The target is a PadR-family transcription regulator from Archaea (an N-terminal domain-containing protein).

Target sequence: MATPLKNQHEPNMIENANQVQSQIIRGLRYFIVLNILKTQPIHGYGIITIIRKNFGIYLGPSSVYPLLNDLENWKYLDSTWETQSYHPKRIYKLTSQGQNLLSYLECSFGPMLMGTGTTGTTPPTVKE

Starting nanobody binder, numbered sequentially along the chain: EVQLVESGGGLVQAGGSLRLSCVASGITISNYYLAWYRQPPGNERDWVATILFGETVYADSVKGRFTVSRDNAKNTLYLQMNSLEPEDTATYYCWDEQYEIWGQGTLVTVSS

This is the structural model for those sequences.
């Protein structure tokens, strides 16, 4: 029996689009974190909150804290403890090297996001 | 069921040592924000120490005397307390930022 499909049968298309978006955001998590820290120094849970609010995905402490540790070990971030609040917080901020990395990545991703393939800029060279 | 359970409290003489434990159940302790707080009799709960991804920070009143650590294999947070003073008398609580939960507390009494 061939049952006609109603025009209200669309859940798979929306679910697939959300999955594609989620995978892209998870793949860009280092870039997203660098951009958040470009605008303000902030603690790890604040970063988690901003990501959920702005992108509608949850990257929990098990994803975000190791990423922050990597970036700090690579000298792209610094951090300090702020102990004046009731729950002390470790505040992360970009270093000069982190700002340079972010600028390089912005130049790299710009042509990719535009979809034009216009002449890309050469990656920023080491200052000399 | 998600719980944090503190233990290791008791009566100790001034200058002595104790090690407190906080065992998590129903959750996995890992590289998250974990902390110890204490509530002296008749007073508000005060922050004692925090560990986050291997970095530690202490309240000035306990710095150099207390050491926080964690053992992920045992799902346990520790507080090593040395050179105890009567002012350290309090109920000690552990706290987990990710789940925003407290333990039930363990009483430490330091006699002069």
């Amino acid at each position: 029996m061939a049952t006609p499909l109603k025009n209200q049968h669309e859940p798979n298309m929306i679910e697939n689009a959300n999955q594609v978006q989620s995978q892209i955001i998870r793949g860009l998590r280092y870039f997203i974190v660098l951009n958040i820290l470009k605008t303000q120094p902030i603690h790890g849970y604040g970063i988690i909150t901003i990501i959920r609010k702005n992108f509608g995905i949850y990257l929990g402490p098990s994803s975000v804290y190791p990423l922050l540790n990597d970036l700090e070990n690579w000298k792209y971030l610094d951090s300090t403890w702020e102990t004046q609040s009731y729950h002390p917080k470790r505040i992360y901020k970009l270093t000069s090297q982190g700002q340079n990395l972010l600028s390089y990545l912005e130049c790299s991703f710009g042509p990719m996001l535009m979809g034009t393939g216009t002449t890309g800029t050469t990656p920023p060279t080491v200052k000399e | 069921e998600v719980q944090l359970v503190e233990s290791g409290g008791g009566l100790v003489q001034a200058g002595g040592s104790l090690r407190l434990s906080c065992v998590a159940s129903g959750i996995t302790i890992s590289n998250y924000y974990l902390a110890w707080y204490r509530q002296p009799p008749g007073n508000e709960r005060d922050w004692v120490a925090t560990i986050l991804f291997g970095e530690t920070v202490y309240a000035d009143s306990v710095k150099g005397r207390f050491t926080v650590s964690r053992d992920n294999a045992k799902n346990t947070l520790y507080l090593q307390m040395n050179s105890l003073e009567p002012e350290d008398t309090a109920t000690y609580y552990c706290w987990d930022e990710q789940y925003e939960i407290w333990g039930q507390g363990t009483l430490v009494t330091v006699s002069s």

Every structure and effect described here is predicted, and none is measured.

## Design 1

The binder's Y32, in CDR1, rests against target P61 and S62, while V57, in CDR2, lies on target W81. What happens with Y32S and V57W together?

Computed binding goes down sharply, and no reliable complex emerges. Lost packing at 32 or crowding at 57 could be responsible. The starting design remains the current lead.

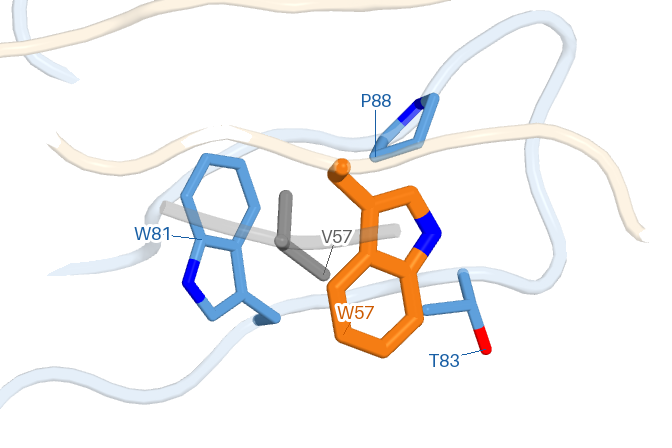
V57W near target W81, T83 and P88, with the old side chain gray, the new one orange and target residues blue. Throughout, dashed lines are the polar contacts of just the one model drawn; the description keeps to bonds found in a majority of the models.

## Design 2

How does V57N fare alone, replacing the valine on target W81 with a small amide?

It is predicted to be strongly deleterious, leaving the binder's placement uncertain. Size changes little, which suggests that the tryptophan favors a nonpolar neighbor here.

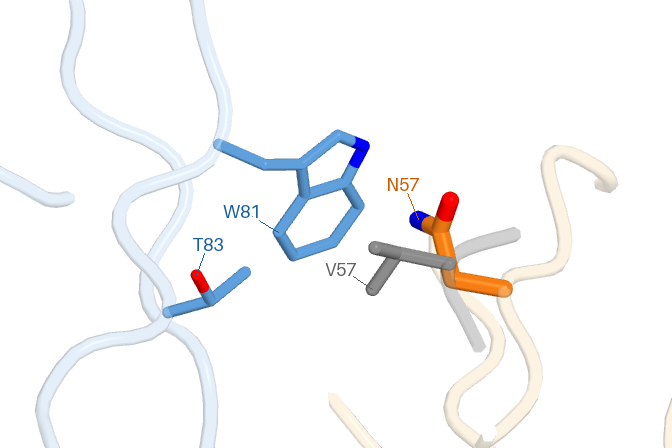
V57N beside target W81 and T83.

## Design 3

In CDR3, the binder's E97 lies against target Y45 and hydrogen-bonds to target Y65. What does E97L do?

Computed binding falls steeply, with no dependable binding mode. Leucine cannot accept a hydrogen bond, so it may suit these tyrosines poorly.

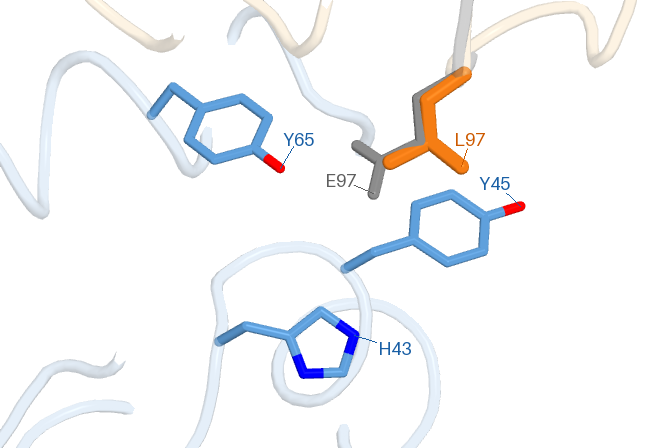
E97L overlaid on the earlier pose, with target H43, Y45 and Y65.

## Design 4

The binder's F53, in CDR2, sits against Y65, P66 and N69 on a target helix. What is the effect of F53K?

The change is predicted to be highly deleterious, and the complex is no longer well defined. A flexible, charged lysine probably covers this patch less well than a flat ring.

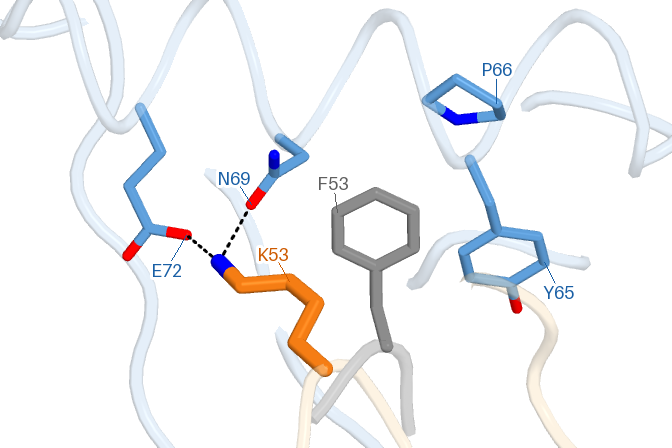
F53K with target Y65, P66, N69 and E72.

## Design 5

What follows from V57M, which puts a longer nonpolar side chain where valine meets target W81?

Computed binding goes down, though less than with asparagine. M57 still touches W81, but binder Y33 loses its packing on target P88, and binder Y37 loses both its packing and its hydrogen bond with target Y86. The extra length may nudge the binder off that loop.

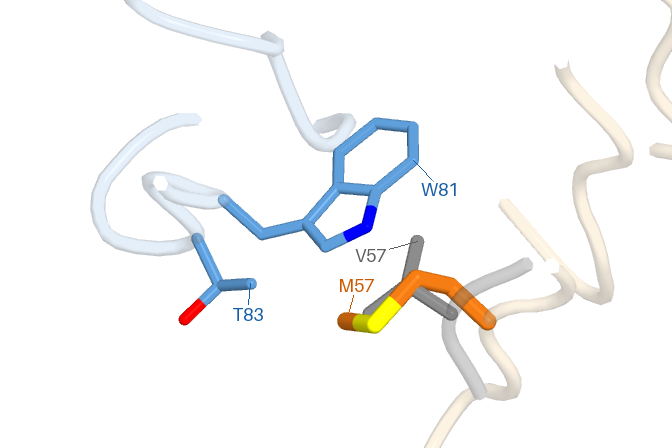
V57M next to target W81 and T83.

## Design 6

The binder's N31, in CDR1, only grazes target Y65, and V57 contacts target W81. How do N31D and V57F perform together?

The pair is predicted to be severely deleterious, giving no trustworthy structure. Bulk at 57 would fit the methionine result, but the new charge at 31 could also contribute.

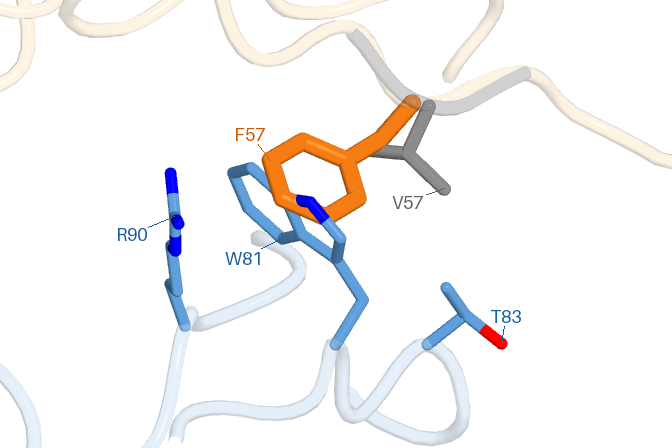
V57F overlaid on the earlier pose, with target W81, T83 and R90.

## Design 7

In CDR3, the binder's W95 lies against target H87. What if W95Y is combined with V57N, at the contact with target W81?

Computed binding drops far below the current lead's, and the docking is unreliable. V57N has that effect alone, so little can be learned about tyrosine at 95.

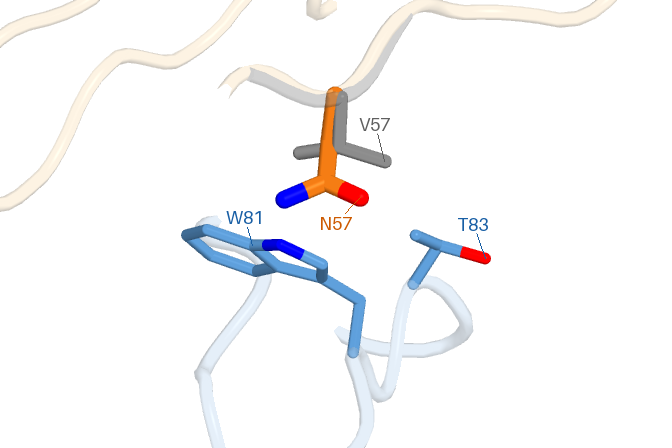
V57N overlaid on the earlier pose, with target W81 and T83.

## Design 8

Binder E97 contacts target Y45 and Y65, and its neighbor Q98 rests on target P61. What comes of E97I with Q98F?

Computed binding goes down markedly, without a credible complex. Losing the carboxylate may matter, as with E97L, but the phenylalanine's share is unknown.

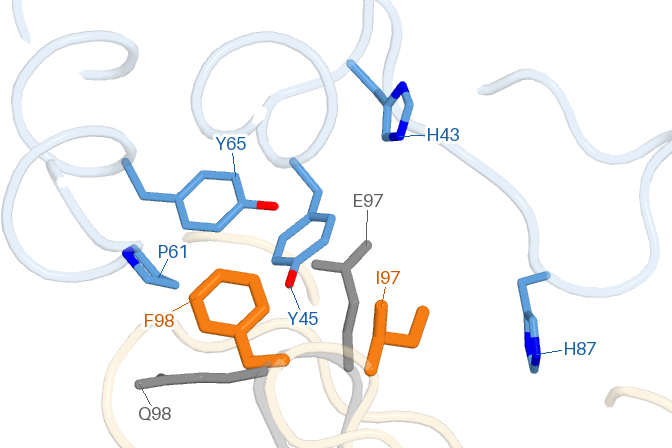
E97I and Q98F overlaid on the earlier pose, with target H43, Y45, P61, Y65 and H87.

## Design 9

How does W95L alone compare with the tryptophan that lies against target H87?

It is predicted to be strongly deleterious, and the binder finds no convincing position. Leucine is also nonpolar, so the histidine probably benefits from tryptophan's broad ring.

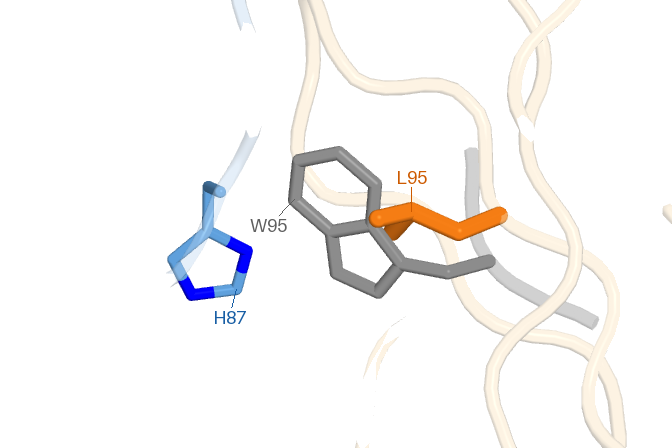
W95L beside target H87.

## Design 10

The binder's Y33, in CDR1, touches target W81 and P88 and hydrogen-bonds to the P88 backbone. What does Y33F do?

Computed binding plunges, and the arrangement of the two proteins becomes uncertain. Only a hydroxyl is removed, which points to its hydrogen bond as an anchor.

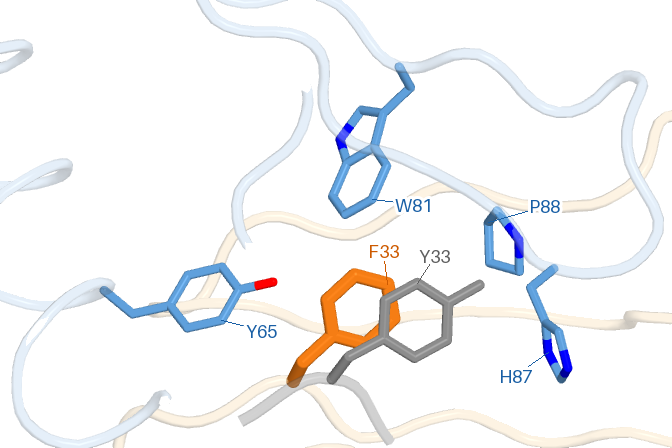
Y33F with target Y65, W81, H87 and P88.

## Design 11

Binder Y32 covers target P61 and S62, and binder W95 meets target H87. What results from Y32Q with W95V?

Together they are predicted to be highly deleterious, with no reliable complex. Given W95L, shrinking residue 95 could be explanation enough, leaving the role of Y32Q open.

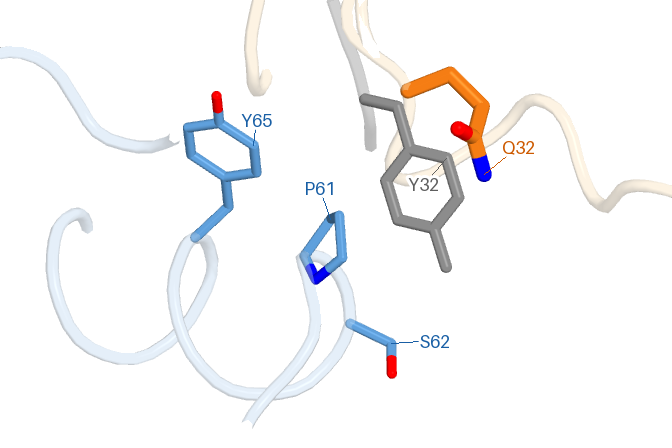
Y32Q overlaid on the earlier pose, with target P61, S62 and Y65.

## Design 12

What happens when F53D replaces the ring against target Y65, P66 and N69 with a short acid?

Computed binding goes down steeply, and no clear binding mode remains. Both charges now fare poorly here, suggesting a need for nonpolar or aromatic surface.

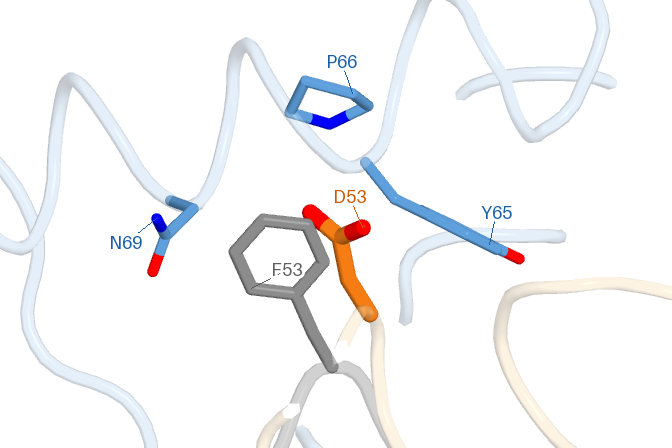
F53D facing target Y65, P66 and N69.

## Design 13

Binder N31 brushes target Y65, while E55, in CDR2, lies against target R90. How do N31Y and E55D fare together?

Computed binding goes up, making this the current lead. Y31 settles on target P61, S62 and P66. D55 touches target W81 and R90, hydrogen-bonding to the first and forming a salt bridge with the second. The binder's framework R45 also gains a backbone hydrogen bond to target Y86.

A ring against prolines and an acid paired with arginine are both plausible gains, but neither change is tested alone.

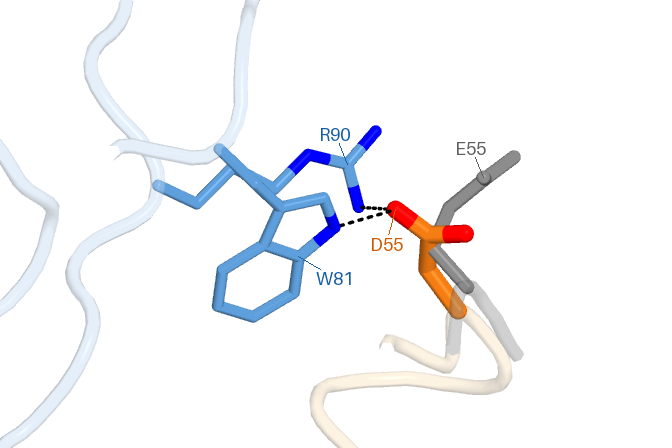
E55D with target W81 and R90.

## Design 14

In the current lead, binder Y33 still contacts target W81 and P88 and bonds to the P88 backbone. What is the effect of Y33G?

The change is predicted to be severely deleterious, leaving no dependable structure. Glycine lacks both ring and hydroxyl, so it presumably gives up the packing as well as the bond.

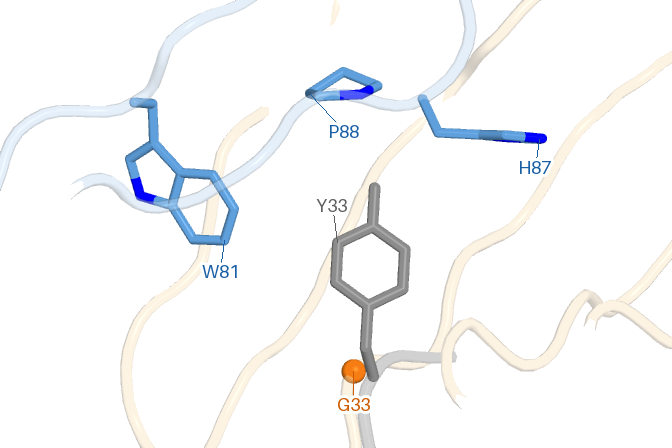
Y33G near target W81, H87 and P88.

## Design 15

Binder T50, in CDR2, touches target W81, and D55 engages target W81 and R90. What do T50I and D55E do to the current lead?

They are predicted to be roughly neutral and are not carried forward. I50 touches W81 and also reaches target P88. E55 keeps the hydrogen bond and salt bridge but no longer packs against R90, and binder R45 loses its bond to target Y86. Gains and losses may cancel, and either acid seems able to pair with R90.

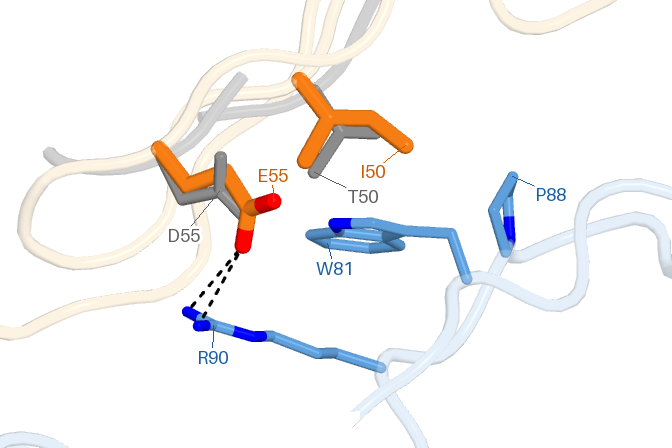
T50I and D55E with target W81, P88 and R90.

## Design 16

With Y31 beside it, binder Y32 now rests only on target P61. What does Y32D do?

It is predicted to be beneficial, and this design becomes the current lead. D32 scarcely reaches P61, so the contacts do not explain the gain. Y31 may make the second ring dispensable. The earlier Y32S and Y32Q designs lack Y31 and carry other changes, so they cannot settle the point.

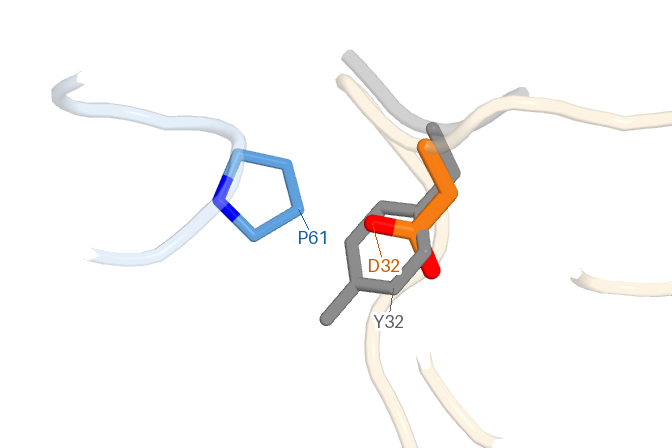
Y32D beside target P61.

## What the target favors

The best design overall carries N31Y, Y32D and E55D: EVQLVESGGGLVQAGGSLRLSCVASGITISYDYLAWYRQPPGNERDWVATILFGDTVYADSVKGRFTVSRDNAKNTLYLQMNSLEPEDTATYYCWDEQYEIWGQGTLVTVSS

Its computed binding is far above the starting design's, although the modelled interface is only moderately certain.

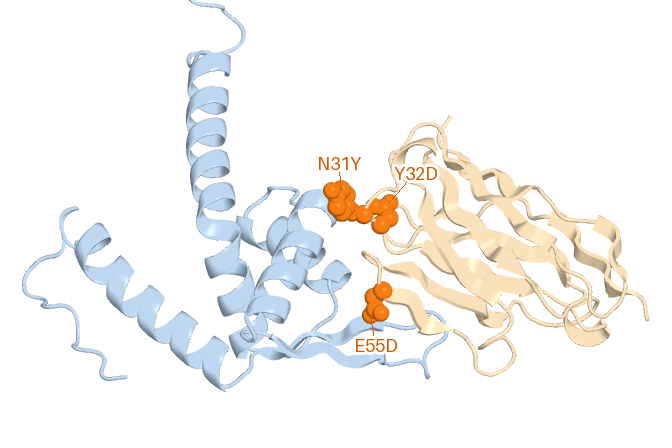
The whole final complex, with the target pale blue, the binder pale orange and side chains that differ from the start as orange spheres.

Around target W81 and R90, the predictions favor a compact nonpolar valine at binder position 57 and an acid at 55, with T50 and L52 adding packing. The target's Y86–P88 loop is held by binder Y33, with its hydroxyl, and the large ring of W95. Framework residues Y37, R45, W47 and W102 also contact this loop, but are never varied.

On the target helix from P61 to N69, the predictions favor phenylalanine at binder position 53 and probably tyrosine at 31, alongside which aspartate outperforms tyrosine at 32. Near target Y45, glutamate is preferred at binder position 97, although its hydrogen bond to Y65 is absent from the final model. There, binder Q98 and E100 hydrogen-bond to target Y58 and Y45, respectively.

The predictions argue against removing the hydroxyl at 33, placing a charge at 53, using a polar or longer side chain at 57, and swapping W95 or E97 for an aliphatic residue.